This site on a Brevibacillus poly A polymerase head domain-containing protein set a mixed chemical problem: a patch of leucine and valine lay among charged side chains, hydroxyls and exposed backbone. A two-helix minibinder had to cover the greasy surface while accommodating the polar groups around it.

Target sequence: MGSAWRCAHEDYNQTGMILKRIELLREVSPQVDRLLHDLSSYGNLILIGGAVRDLAESRTPRDYDIIVDAPDTRFAEAFSSFSYKQNRFGGYKLKVDGIEFDIWGIQSNWAFRERLLAPNFENISKGVFFNFDAVSFHLQWQNLDCTYFMEAINSRVLDILLDDEVVWKNPTPEVNVVRAWKIHKTRGLQFSDRLRNYIREWAATADNPQERLVEAERKHYGDGSQLSYDDYSQLLSHVKA

Starting binder: MSSEEEKKERIEDKEEELQEKIRKLIRIMSKGDSDDPDDKEEIKSLSVQIKYLFKQLLLAIEEE

In silico complex, binder last:
Amino acid sequence: MGSAWRCAHEDYNQTGMILKRIELLREVSPQVDRLLHDLSSYGNLILIGGAVRDLAESRTPRDYDIIVDAPDTRFAEAFSSFSYKQNRFGGYKLKVDGIEFDIWGIQSNWAFRERLLAPNFENISKGVFFNFDAVSFHLQWQNLDCTYFMEAINSRVLDILLDDEVVWKNPTPEVNVVRAWKIHKTRGLQFSDRLRNYIREWAATADNPQERLVEAERKHYGDGSQLSYDDYSQLLSHVKA
Amino acid sequence: MSSEEEKKERIEDKEEELQEKIRKLIRIMSKGDSDDPDDKEEIKSLSVQIKYLFKQLLLAIEEE
């Protein structure tokens, strides 16, 4: 797992692998190609998160999270002819040739919206909750930012990337707790002291914390993946140690 | 060593995903109702996904 990530000075170029796989997607789907082309007329396009990891690891992303670095939401004109849904946070979800896209204006990131960070490419990684999720690929500049992600992999520690002032303004603590446990179980990362404290404080103040985690998992990770009572007990034991 | 084992695992994962998509496509096509508009849309979607997976598989093999 860690040996596949040699993004800075290794013999193999993860940037090139990501770019080739995006080009293949555009080749097989003229509609995806048209979407990305039209979006790019409004601003820079930044692929983020799991999609970047999957492409670098030669896996097919479940969906493509794209940030549009544009001053407003007029970029949505690029997909006005597609069927899409908009969530309460301003993100757009659409499916093109069976490929799922989650498209966001750069101003819609909650840390930028709260004016905690200036909205630019460098700060996108600083605006995500976990170090493990801090991967981004600038489509036009063909730049990969994986610094904080590589720190997570090399240390084998999942940590909160956001500063303390920003962390508890985050609106979805249940989702963060569920995701932390999923990353621990699937990738074997241990929790930092800071992350353990975050989860303990949430659990101590939440009404019916197990029910909240089950609902959060169902809502954000879909059918068939559930936190069991045993998983919740394991999570609590993990963070108390 | 780990690099070669990781490449082999990635290729096997893509082969498995490709087989799953092909099986799903065949299942839809053998229903006998080719005029269902939801099925027609899913066939088109699966066709794109299959092409993408196949090209990715070829790329992974060539990344020696």

All structures and outcomes here were computational predictions, untested by experiment. Each trial made one or more swaps in the incumbent, the best binder up to that point.

## Trial 1: Y52R

Binder Y52, on helix 2, lay against target L24, L25 and V28 and hydrogen-bonded to target Y64 and the R21 backbone. Y52R was predicted to weaken the interaction. The variant could not be placed reliably, perhaps because a flexible, charged chain was a poor substitute for a ring on hydrophobic surface.

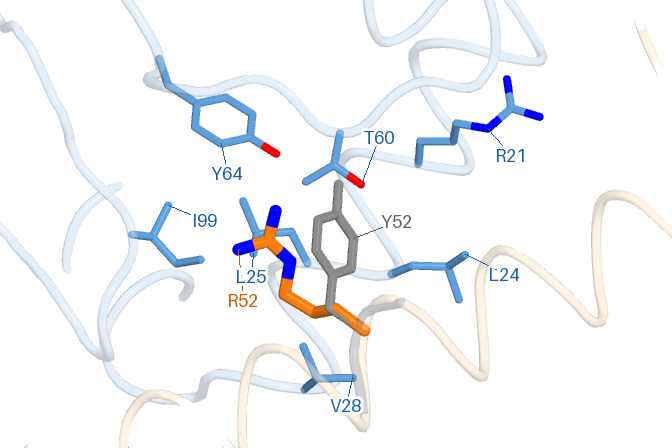
Y52R overlaid on the incumbent's pose near target L24, L25, V28 and Y64, with the old side chain gray, the new one orange and target residues blue. Throughout, dashed lines are the polar contacts of just the one model drawn; the text counts only contacts that most of the models share.

## Trial 2: E6F+V48I

Binder E6, on helix 1, hydrogen-bonded to target S3, while V48, on helix 2, touched target D97. The pair made essentially no difference to modelled complex formation. F6 reached target Y12, I48 stayed on D97, and binder L59 left target L24. The changes may have offset one another.

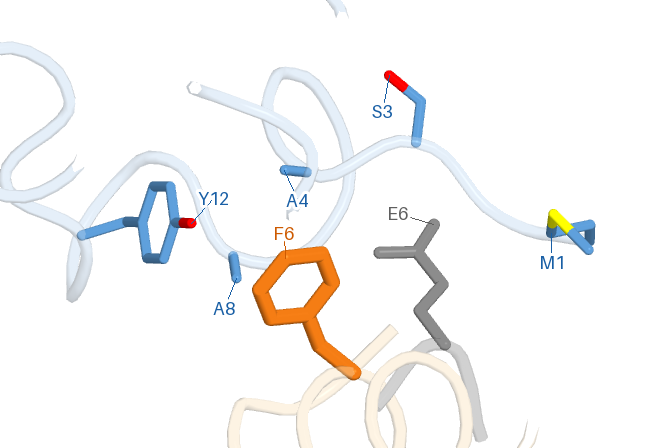
E6F with target S3, A4 and Y12.

## Trial 3: S45N

Binder S45, on helix 2, hydrogen-bonded to the backbone of target G98. Computationally, S45N was a neutral change. Asparagine kept that bond and added contact with target D97 and G98, so either small polar side chain seemed to suit this loop.

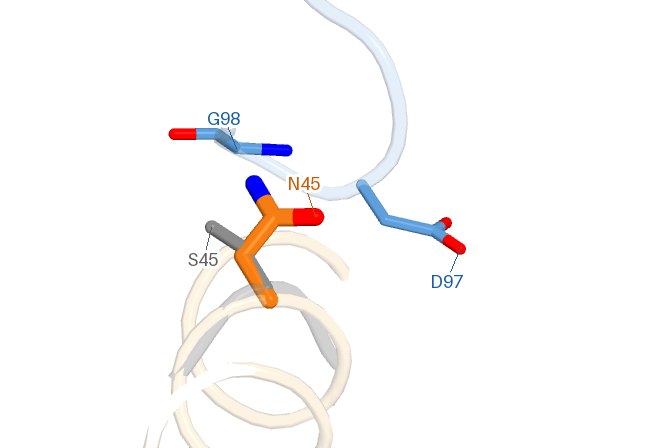
S45N beside target D97 and G98.

## Trial 4: K51Y+Y52A+K55R+E63R

All four swaps lay on helix 2. Binder K51, Y52 and K55 shared target V28, with K55 also touching L24 and pairing with E27. Binder E63 touched target M17 and formed a salt bridge with R21. The combination lowered predicted affinity and left the pose uncertain. Removing the ring at 52 and placing a positive charge near R21 were both plausible causes, but neither was isolated.

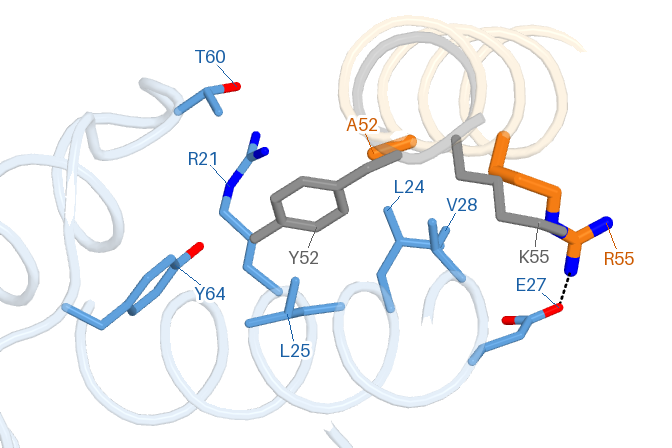
Y52A and K55R with target L24, L25, E27 and V28.

## Trial 5: E6L

E6L replaced the glutamate that hydrogen-bonded to target S3. For predicted binding, it was inconsequential. Leucine rested on target G2 and S3. Binder S45 and Q49 gained contacts with target D97 and G98, respectively, while L59 lost target L24. The original hydrogen bond appeared to be replaceable.

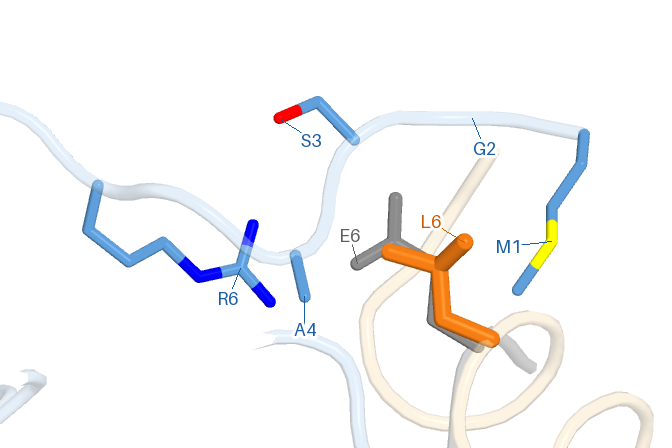
E6L near target G2, S3 and A4.

## Trial 6: E6Y+R23Q+K55A+L59E

Binder E6 bonded to target S3, and R23, also on helix 1, had no lasting contact. K55 met target L24, E27 and V28, and L59 lay on K20 and L24. The variant was expected to bind worse, and no dependable pose emerged. Trimming K55 while making position 59 charged may have uncovered target L24, though the four effects could not be separated.

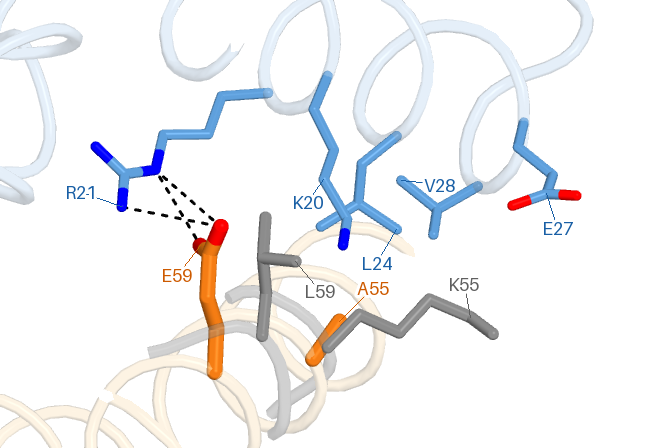
L59E and K55A around target K20, L24, E27 and V28.

## Trial 7: K14R

Binder K14, on helix 1, touched target S58 and hydrogen-bonded to its backbone. K14R left the predicted interaction about where it was. Arginine did the same job, as might be expected of another long cationic donor. New hydrogen bonds from binder R10 to the target E57 backbone and from E63 to target S58 brought no evident benefit.

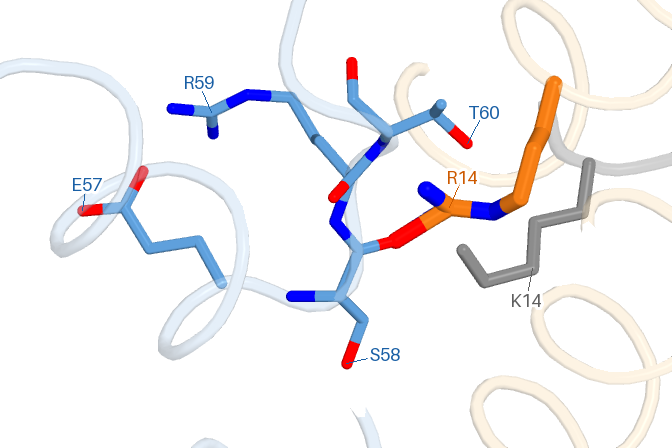
K14R beside target E57, S58, R59 and T60.

## Trial 8: E6W+K14L+K51A+K55A

Binder E6 bonded to target S3 and K14 to S58, while K51 and K55 covered target V28, with K55 also reaching L24 and E27. Modelled complex formation showed no real difference. W6 lay on target S3 and A4, L14 only grazed S58, A51 kept V28 and A55 kept L24. The salt bridge to E27 seemed dispensable, although gains and losses could have cancelled.

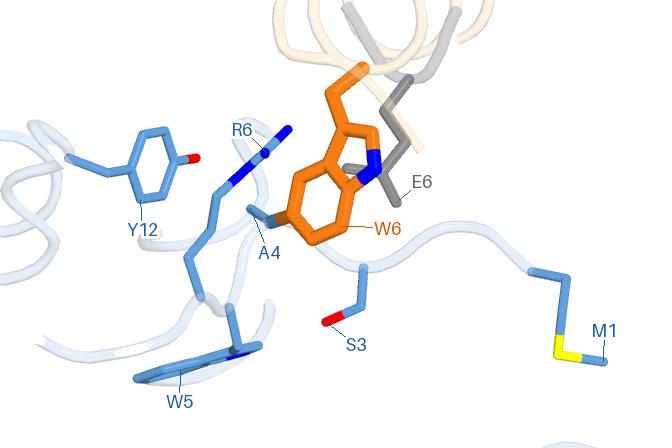
E6W with target S3, A4 and Y12.

## Trial 9: R10I+K55L

Binder R10, on helix 1, lay against target E57 and S58, and K55 spanned L24, V28 and E27. Together the swaps gave a better predicted binder, which became the incumbent. I10 touched target S58 and L55 touched L24. Aliphatic side chains may have covered these spots with less cost in shedding water, but the shorter contact list did not itself explain the gain, and neither swap was tested alone.

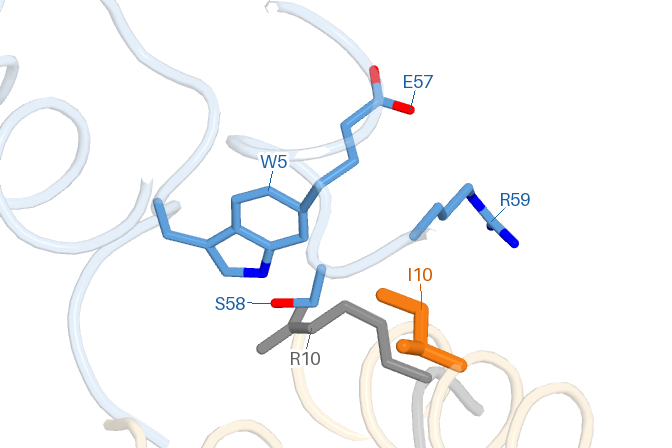
R10I next to target E57, S58 and R59.

## Trial 10: E63F

In the new incumbent, binder E63 formed a salt bridge with target R21 and a hydrogen bond with S58. E63F lowered computed affinity. Phenylalanine found no stable partner, although binder L59 picked up target M17. The loss probably reflected two polar interactions that a hydrocarbon ring could not replace.

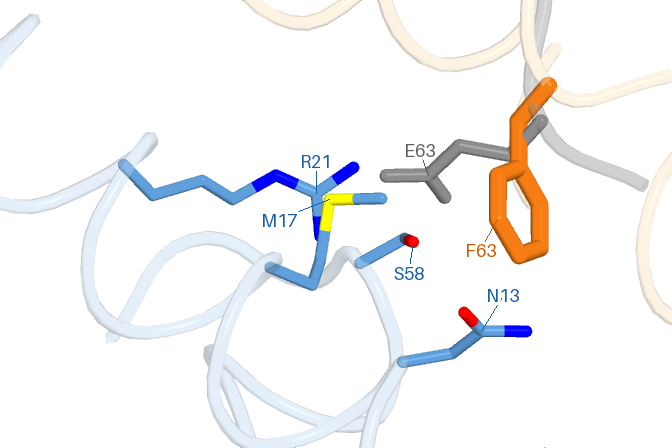
E63F with target M17, R21 and S58.

## Trial 11: E6W

By this point binder E6 had no persistent contact with the target. E6W alone was beneficial for predicted binding and was carried forward. The tryptophan lay across target G2, A4 and E57, its broad ring apparently bridging the target's N-terminus and the helix end at E57. It had not reached E57 in trial 8, so its value may have depended on the other binder residues.

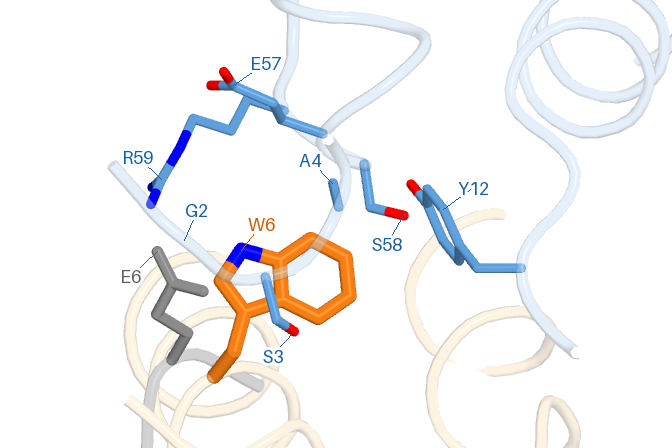
E6W among target G2, S3, A4 and E57.

## Trial 12: A60H

Binder A60, late in helix 2, just brushed target R21. The A60H variant was predicted to bind better and became the incumbent. Histidine sat against target S58 and hydrogen-bonded to it, plausibly supplying reach and polarity that alanine lacked. Binder W6 also gained a hydrogen bond to the target E57 backbone, and K14 one to target T60.

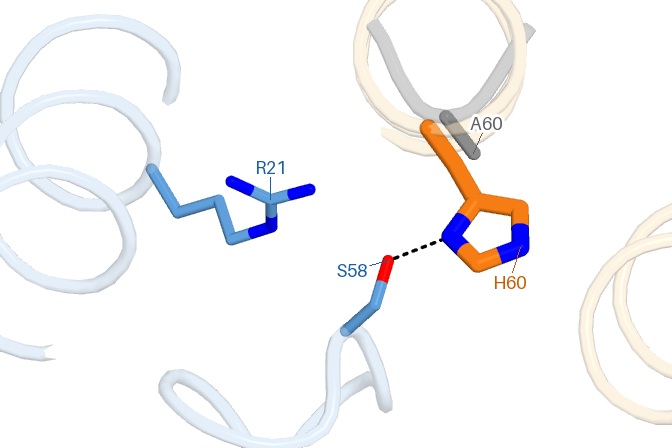
A60H with target R21 and S58.

## Trial 13: S3E

Binder S3, at the start of helix 1, had no regular partner on the target. S3E left the modelled interaction essentially unchanged and was not kept. Glutamate touched target C7 but formed no salt bridge, and this peripheral contact apparently added little.

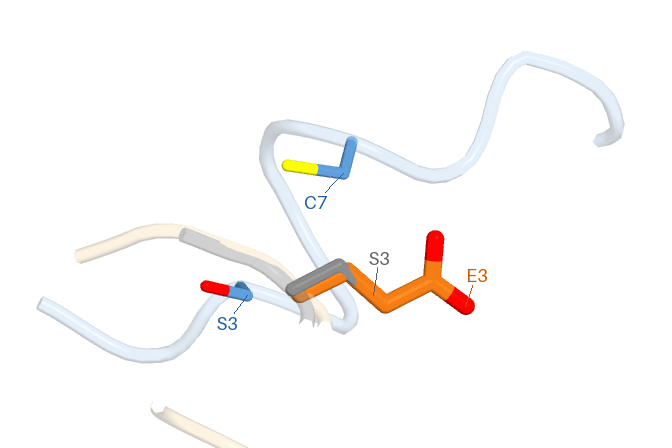
Binder swap S3E near target S3 and C7.

## Trial 14: D13E+K44H+Y52F+L53A

Binder D13 formed a salt bridge with target R59, and K44 one with target D97. Y52 occupied the hydrophobic patch, bonding to target Y64 and the R21 backbone, while L53 touched target T60. The set produced a gain in predicted binding, and all four swaps entered the incumbent.

E13 kept its salt bridge, H44 hydrogen-bonded to D97, and F52 retained L24, L25 and V28 without tyrosine's hydrogen bonds. A53 lost T60, which binder E17 now touched and bonded to, perhaps using the vacated room. Binder S2 gained a backbone bond to target S3, and L59 left target K20. No single swap could be credited, but the hydroxyl at 52 appeared unnecessary.

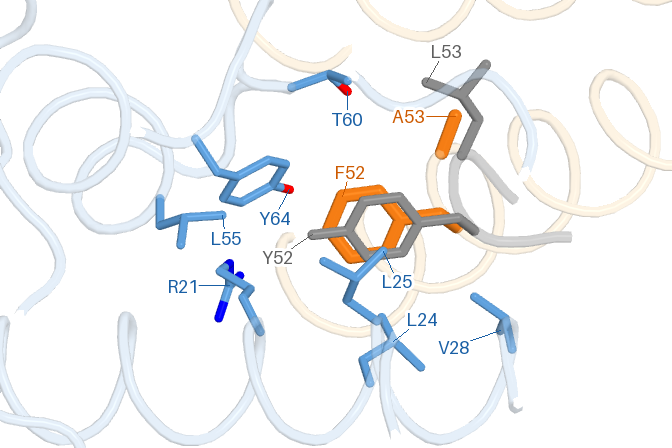
Y52F and L53A with target L24, L25, V28, T60 and Y64.

## Trial 15: M1T+I10D+H44K+H60L

The backbone of binder M1 bonded to target S3, I10 lay on S58 and R59, H44 bonded to D97, and H60 to S58. The variant was computationally a far worse binder. T1 lost its contact, D10 kept only S58, K44 grazed D97 and L60 grazed R21. Binder L59 regained target K20, but W6 let go of target E57 and S2 lost its bond to target S3. Loosening several holds around target E57 to R59 was a likely cause, though no swap was isolated.

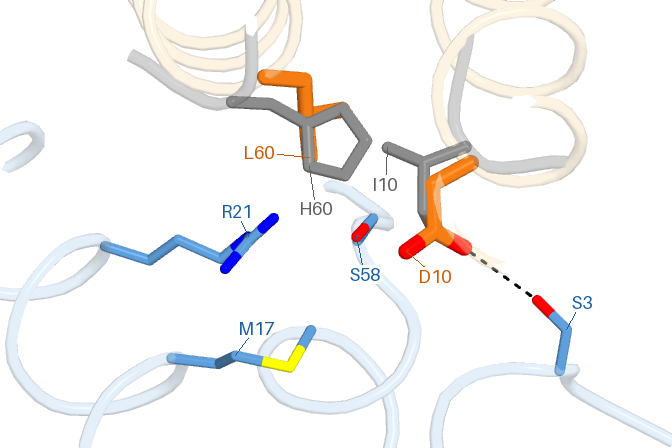
I10D and H60L near target R21 and S58, with the incumbent overlaid on the variant's pose.

## What the target wanted

The best design came from trial 14 and carried E6W+R10I+D13E+K44H+Y52F+L53A+K55L+A60H. It had a confidently modelled interface and far better predicted binding than the start.

Final binder: MSSEEWKKEIIEEKEEELQEKIRKLIRIMSKGDSDDPDDKEEIHSLSVQIKFAFLQLLLHIEEE

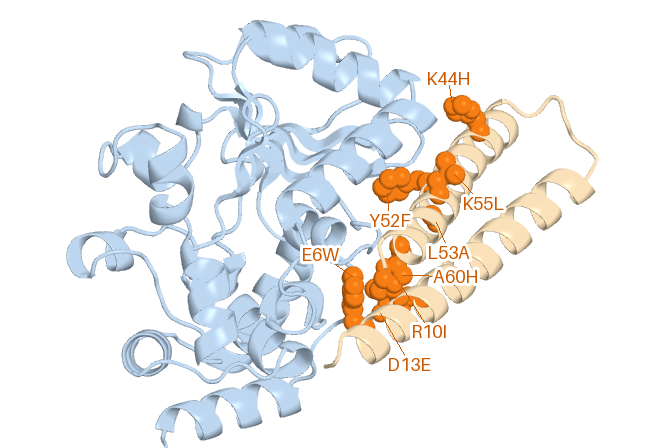
The final complex, with the target pale blue, the binder pale orange and side chains changed from the start as orange spheres.

The predictions favored an aromatic ring at binder position 52 over target L24, L25 and V28, flanked by V48 and L55. Around target E57 to T60, they favored W6 and a hydrogen-bonding H60, each supported by a single swap. The best model also had an aliphatic residue at 10, a long donor at 14, acids at 9 and 13 facing target R59, and small polar groups at 44 and 45 facing target D97 and G98.

Binder position 63 did best as an acid paired with target R21. The changes to avoid were arginine at 52 and phenylalanine at 63. Alanine at 52, glutamate at 59, aspartate at 10 and leucine at 60 were also suspect, though each appeared only within a combination predicted to bind worse.